Side-chain recognition between a minibinder and a bacterial catalytic protein

Target, a bacterial catalytic protein or one domain of it: MEAKNRRRIFLWSGPRNISTALMYSFAQRNDTVVADEPLYGHYLSHSSAKPFHPGADEILSKMETDGEKVVEGMLGPQQKPVAFFKNMSHHLIQLDWQFMQAGANIILTRNPEEMLLSFSKVIDKPGMEDVGYAMQLKLVEYLQTMNLPFVVLDAKKVLMDPEGQLRKLCDFLGVPFEKRMLSWSKGPIPEDGLWAKFWYKNVHLSTGFQPYEKKEIVFPEHLLPLLGECQPIYERLVKHAL

Starting minibinder, 69 residues: NDDDDEWFEMMREPFRAMLRAYRRNGGGDNDEDLEDFWRFIFRNFFDDDFDDDDQLIRLKKIFDEVAKE

Co-folded model of the target and the binder:
């Protein structure tokens, strides 16, 4: 009877973050099974994204699309004491959030100046929906209102000190830190989503967390209004950061 | 001799497939419609920071080239 070692971990990531690296890190643990975006089929079937996704038919035929059934699966029997669910925050559409009480919640966020600069390289006029800070604020406010356990991870802090941040995270989760979480072999893992063959090229070439590198670039003036909206949200999120 | 070069060339066919599906479902060919489609791709598939900005810029150029075919 080691109920204290049984854990469900829900990662809720914003865009342009290190969620897949965190999934690969947890996949190294002997006591953990990971899942790659189990809500993706639900998201595709209930959003405007479906008409534009060339692999949508394969995903919709192989992944569960009913969000309540996806949740039932995440709350179901675990093959290992720890289950780590890598999720994207924007996949939370048309779904009750009460299941989050059945585990520990991690909000993964990133400095908005760096996020918007990255977006501006390939998207001319990003909006709040693209960068997701309002959605992450809604999640934190829900978790606070419901008095549910959560922490925030800040991508920069993780990349600057992966061991220190993972030790703090494991303490919060009530699981032992394992040094094997700091590195992995090149190549895919069995839990990779159907989309990984196209999009995880750099993850598959990696063997651990990439060092943080600050970019010294002049911030585009046209993005200052959006930055002004995002920055106060980010500052509220990181008050809960490890 | 750069693994990145092979990856960029490999991505042309996925982008062609995405654009064929987009157009079959009534997607528009003007610059704003194609930019909206790129935004969808970017938001849903490039959510990890393993892909650096220079790679993303090259991928956008490849997407734009394929869209003009």
């Amino acid at each position: 009877m080691e109920a204290k070692n049984r854990r469900r971990i829900f990662l809720w990531s914003g865009p342009r973050n290190i969620s897949t690296a965190l999934m690969y890190s947890f996949a190294q643990r002997n006591d953990t099974v990971v899942a790659d975006e189990p809500l993706y089929g639900h998201y595709l079937s209930h959003s405007s994204a479906k008409p534009f996704h060339p692999g949508a038919d394969e995903i919709l035929s192989k992944m569960e699309t009913d969000g309540e059934k996806v949740v039932e699966g995440m709350l179901g029997p675990q093959q290992k004491p720890v289950a780590f669910f890598k999720n994207m925050s924007h996949h939370l559409i048309q779904l009750d959030w009460q299941f989050m009480q059945a585990g520990a919640n991690i909000i993964l966020t990133r400095n908005p100046e760096e996020m918007l600069l990255s977006f501006s390289k390939v998207i001319d006029k990003p909006g709040m929906e693209d960068v997701g800070y309002a959605m992450q604020l809604k999640l934190v406010e829900y978790l606070q209102t419901m008095n549910l356990p959560f922490v925030v991870l800040d991508a920069k802090k993780v990349l600057m000190d992966p061991e220190g941040q993972l030790r703090k995270l494991c303490d919060f989760l009530g699981v032992p830190f394992e040094k094997r979480m700091l590195s992995w072999s090149k190549g895919p893992i069995p839990e990779d989503g159907l989309w990984a063959k196209f999009w995880y090229k750099n993850v598959h070439l990696s063997t651990g967390f990439q060092p943080y590198e600050k970019k010294e670039i002049v911030f585009p003036e046209h993005l200052l209004p959006l930055l002004g909206e995002c920055q106060p949200i980010y500052e509220r999120l990181v008050k809960h950061a490890l | 001799n750069d693994d990145d070069d092979e990856w960029f060339e490999m991505m042309r066919e996925p982008f062609r497939a995405m654009l064929r599906a987009y157009r079959r479902n009534g997607g528009g060919d003007n610059d704003e419609d194609l930019e909206d489609f790129w935004r969808f791709i970017f938001r849903n598939f490039f959510d990890d920071d393993f892909d650096d900005d220079d790679q993303l810029i090259r991928l956008k150029k490849i997407f734009d080239e394929v869209a003009k075919e």

The site combined hydrophobic and charged surfaces. The binder's first helix lay along target F52, P54, F198 and W199, while its second reached target V122, I123, E129 and D130. An acidic binder loop ran past target R16 to T20, leading into a third helix near target K121 and N202. All structures and outcomes were computed, and none was measured in a laboratory. Each round was compared with the parent sequence, the best design up to that point.

1. With M11A applied, binding was predicted to be maintained. In the first helix, M11 had rested against target W199, whereas alanine made no steady contact. Binder P14 and F15 now met that tryptophan, which may have compensated for the shorter side chain.

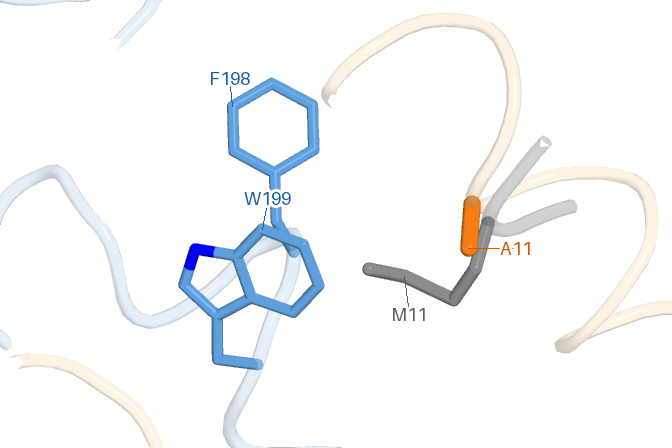
Binder M11A beside target F198 and W199, with the old side chain gray, the new one orange and target residues blue. Dashes in these pictures mark polar contacts in a single prediction; only those that persist from model to model count as bonds in the text.

2. Y22F/F45Q produced essentially unaltered binding in the model. Position 22 lost its contact with target F52. In the second helix, F45 had lain against target H53, W195 and W199; glutamine gave up W195 but hydrogen-bonded to the other two. Polar bonds may have replaced some aromatic contact, although neither substitution was tested alone.

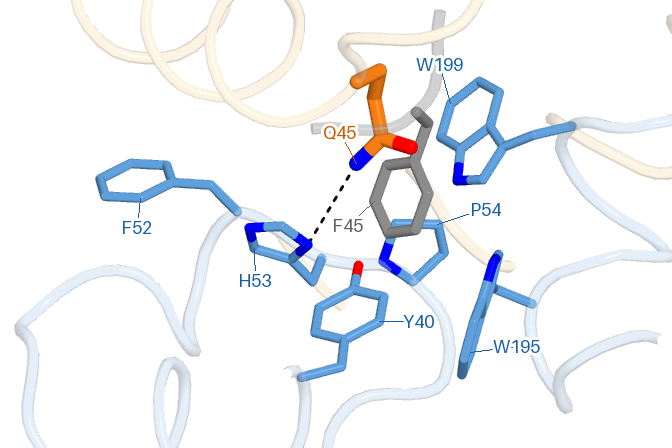
Binder F45Q among target H53, W195 and W199.

3. Compared with the parent sequence, R43Y showed no appreciable change in predicted affinity. This second-helix arginine had formed a salt bridge with target E129. Tyrosine kept the hydrogen bond to that residue's backbone and leaned against target H90 and D130, suggesting that ring contacts could stand in for the charge pair.

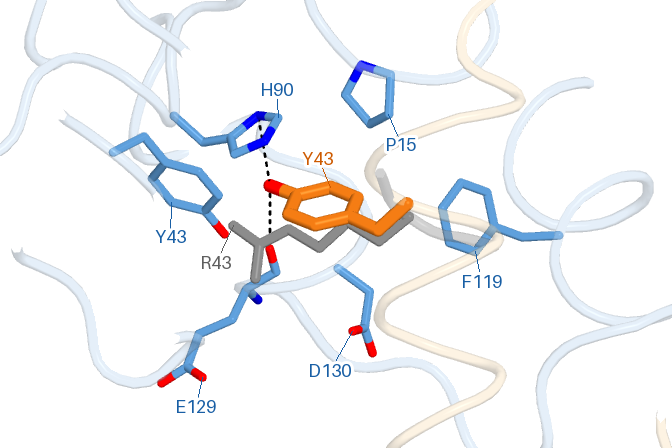
Binder R43Y near target H90, E129 and D130.

4. Against the parent sequence, R39Y was predicted to bind worse. Also in the second helix, R39 had touched target I123, paired with D130 and hydrogen-bonded to the K125 backbone. Tyrosine kept I123 and reached F119, but exchanged those polar links for a bond to the D130 backbone. Weaker engagement of the D130 carboxylate was a possible cause.

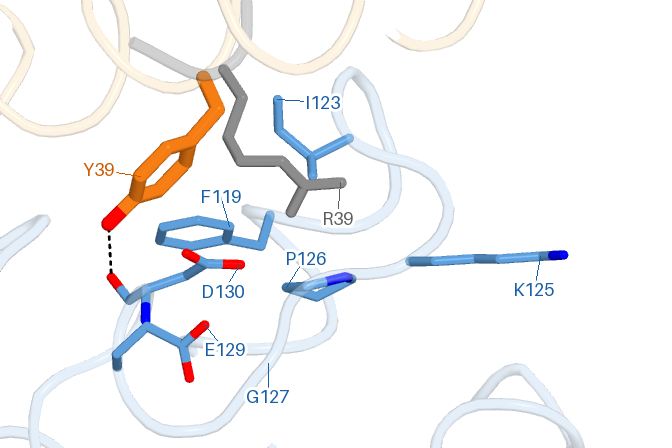
Binder R39Y with target F119, I123, K125 and D130.

5. The computed effect of R39W on binding was neutral. Tryptophan also lost the salt bridge and K125 bond, but contacted target F119, I123 and P126 and hydrogen-bonded to the D130 side chain. Positive charge thus appeared dispensable, and a donor reaching the carboxylate may have mattered more.

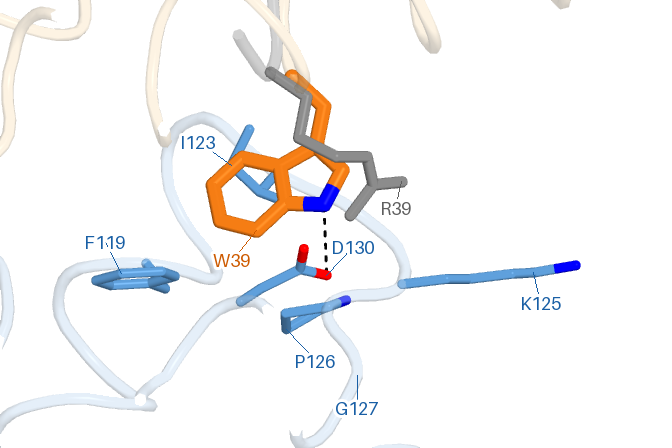
Binder R39W with target F119, I123, P126 and D130.

6. For A21Y, the predicted binding outlook was neutral. This first-helix alanine had only grazed target P51, whereas tyrosine settled against P51 and A56. Meanwhile, binder D47 traded its backbone bonds to target R16 and N17 for bonds to T20. The added surface brought no evident net benefit.

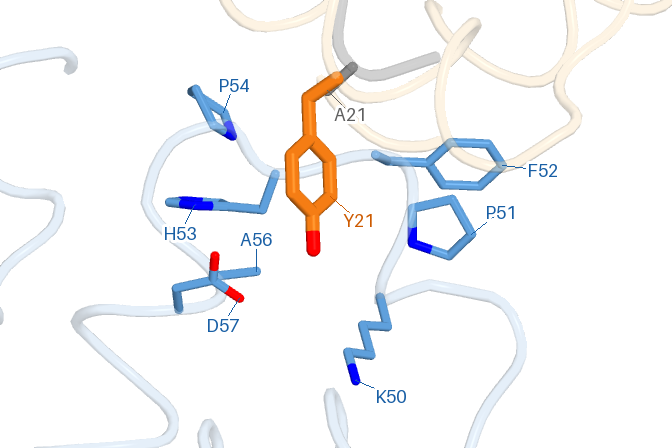
Binder A21Y beside target P51 and A56.

7. With F46E/F50H applied to the loop, modelled binding held steady. Glutamate kept the contact of F46 with target W199, but lost its backbone bond to R16 and approached the like-charged E37. Histidine retained only target N202 from a patch that had included A21, V203, S206 and Q210. The contacts did not readily explain why these losses were tolerated.

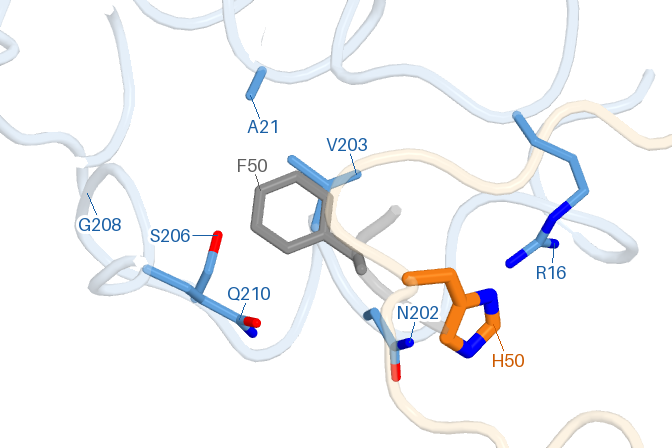
Binder F50H near target N202, V203, S206 and Q210.

8. N44E produced tighter predicted binding and became the parent sequence. In the second helix, asparagine had hydrogen-bonded to target Y43 and H90. Glutamate kept Y43, lost H90 and touched A49, while binder R39 gained a salt bridge to target E129. A charged acceptor plausibly made a better partner for the tyrosine hydroxyl.

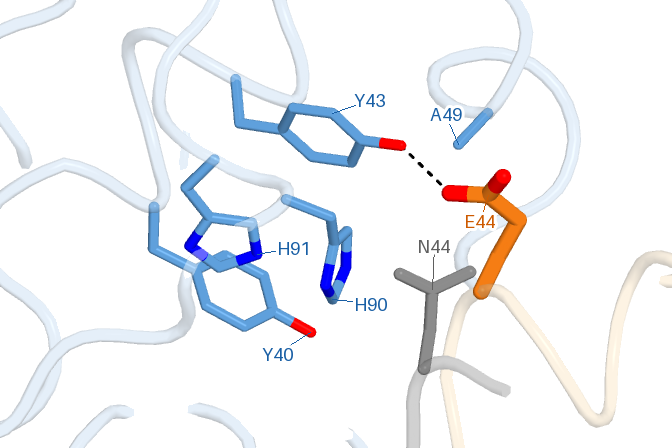
Binder N44E with target Y43, A49 and H90.

9. Relative to this new parent sequence, F46M showed a loss of predicted affinity. Methionine preserved both the loop's backbone bond to target R16 and the contact with W199, so the contacts left the decline unexplained. Loss of the ring was an incomplete answer, since glutamate had been tolerated here alongside F50H in the earlier background.

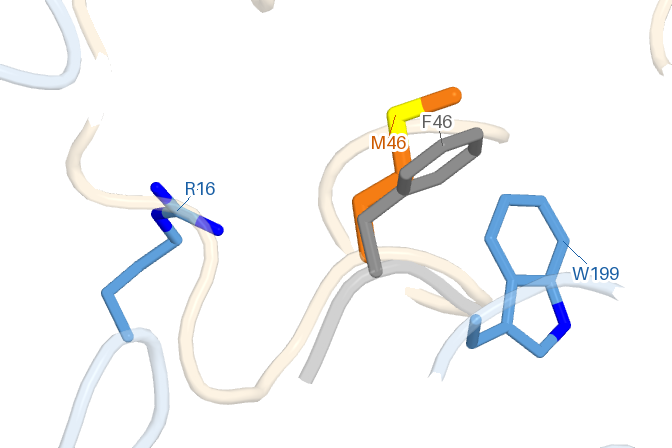
Binder F46M beside target R16 and W199.

10. W7Y/F42L was predicted to bind better than the parent sequence and was carried forward. In the first helix, tyrosine kept the tryptophan's contact with target K201 and its bond to the F198 backbone, and also lay against F198. In the second, F42 had touched target R16, F119, V122 and I123, while leucine kept only I123. Binder M10 and E35 gained contacts with target F198 and I123, respectively. The smaller side chains may have let the helices settle differently, but neither could be credited alone.

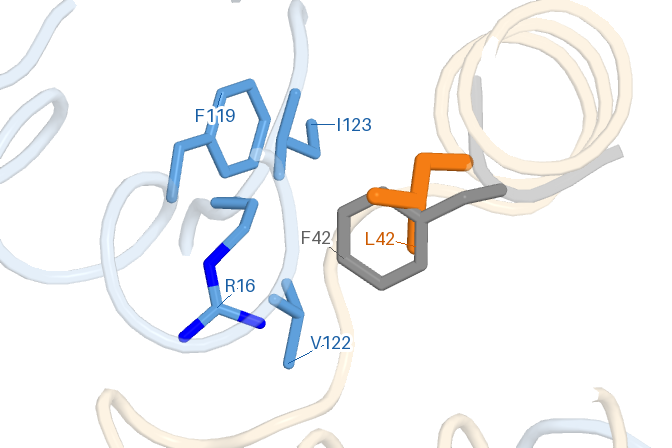
Binder F42L among target R16, F119, V122 and I123.

11. The effect of E35L on modelled binding was negative. This second-helix glutamate had touched target I123 and hydrogen-bonded to the backbone of D124 and K125, despite the nearby negative charge of D124. Leucine merely rested against D124. A hydrophobic side chain was probably ill suited to this polar edge.

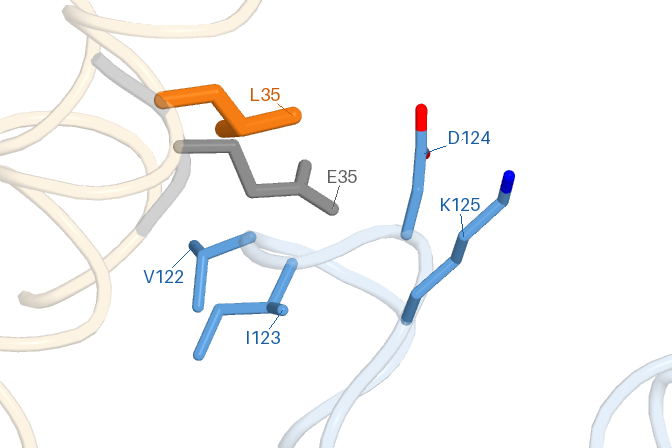
Binder E35L beside target I123, D124 and K125.

12. The predicted outlook for Q55D was unchanged binding. In the third helix, glutamine had hydrogen-bonded to target N202, whereas aspartate formed a salt bridge with K201. One polar interaction apparently replaced another of similar value.

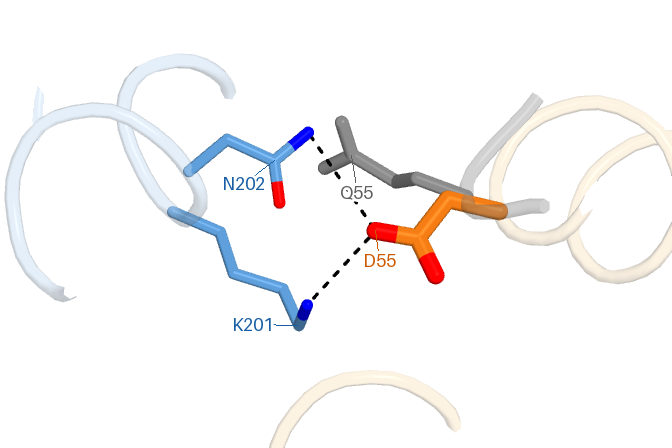
Binder Q55D near target K201 and N202.

13. With D47R applied, predicted binding was enhanced, and this design became the parent sequence. The loop aspartate had hydrogen-bonded to target S19 and touched M88. Arginine kept M88 and formed a salt bridge with E37, while its backbone bonded to those of R16 and N17. Binder E44 also gained a bond to target H90. Complementing E37 and securing the backbone presumably outweighed the proximity of positively charged target K86.

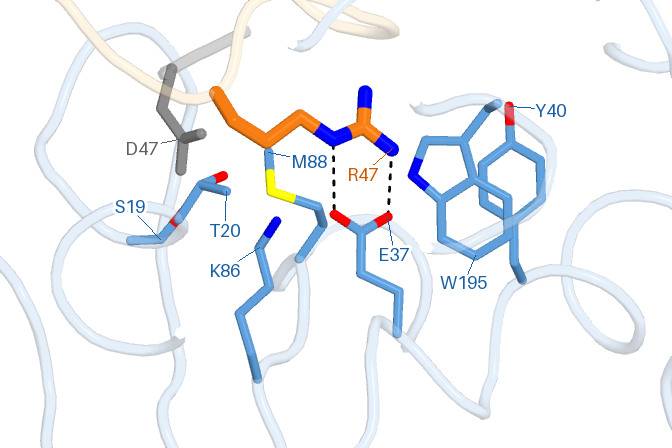
Binder D47R with target S19, E37, K86 and M88.

14. E35D left computed binding much as it had been. The shorter aspartate lost the contacts with target I123, D124 and K125, while binder D52 gained a salt bridge to target K215. The bonds made by E35 therefore seemed dispensable in this background, suggesting that leucine's earlier penalty involved its hydrophobicity as well as lost bonds.

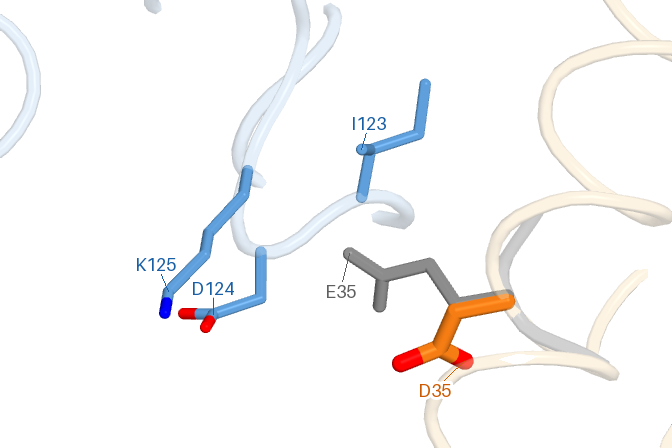
Binder E35D beside target I123, D124 and K125.

15. Compared with the parent sequence, Y22L showed about the same predicted affinity. By this stage the first-helix tyrosine only brushed target F52, and leucine did likewise. So peripheral a position apparently had little to gain or lose.

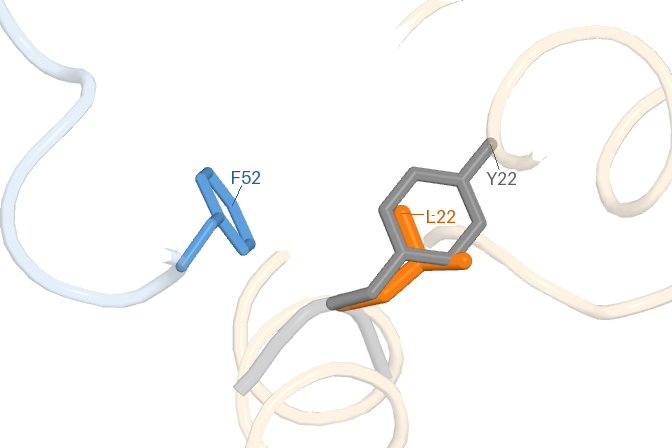
Binder Y22L near target F52.

16. R39H was predicted to bind about as well as the parent sequence. Histidine gave up the salt bridges to target E129 and D130, but stayed against I123 and hydrogen-bonded to the D130 side chain. It shared that bond with the tolerated tryptophan, whereas the disfavored tyrosine had bonded to the backbone instead.

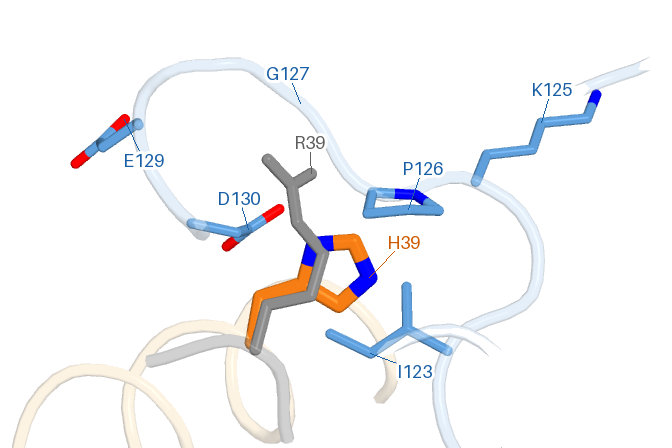
Binder R39H with target I123, E129 and D130.

The best design overall came from round 13 and carried W7Y/F42L/N44E/D47R. It was predicted to bind far better than the starting design, with a confidently modelled interface.

Final sequence: NDDDDEYFEMMREPFRAMLRAYRRNGGGDNDEDLEDFWRFILREFFRDDFDDDDQLIRLKKIFDEVAKE

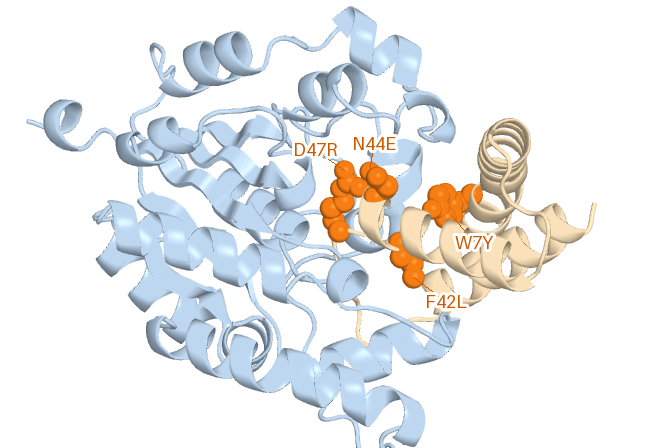
The final complex, with the target pale blue, the binder pale orange and the side chains that differ from the start as orange spheres.

The predictions favored a binder that combined hydrophobic coverage with well-placed polar groups. In the final model, binder Y7, M10, M11, P14, M18 and F45 covered the target surface formed by P54, F198 and W199, while binder F37 and F40 met target F52, and W38 and L42 met V122 and I123. Tyrosine at binder position 7 and leucine at 42 were favored as a pair. The clearest individual preferences were for glutamate at 44, accepting hydrogen bonds from target Y43, H53 and H90, and arginine at 47, pairing with target E37 while its backbone bonded to R16 and N17. Acidic binder D49 and D53 complemented target R16, R110 and K121.

Binder position 39 appeared to need a donor for the target D130 side chain, whether arginine, tryptophan or histidine, and position 35 was better left acidic. The substitutions to avoid, according to the predictions, were R39Y, E35L and F46M. Those tried at binder positions 11, 21, 22, 43 and 55 made little predicted difference, even when they added contacts.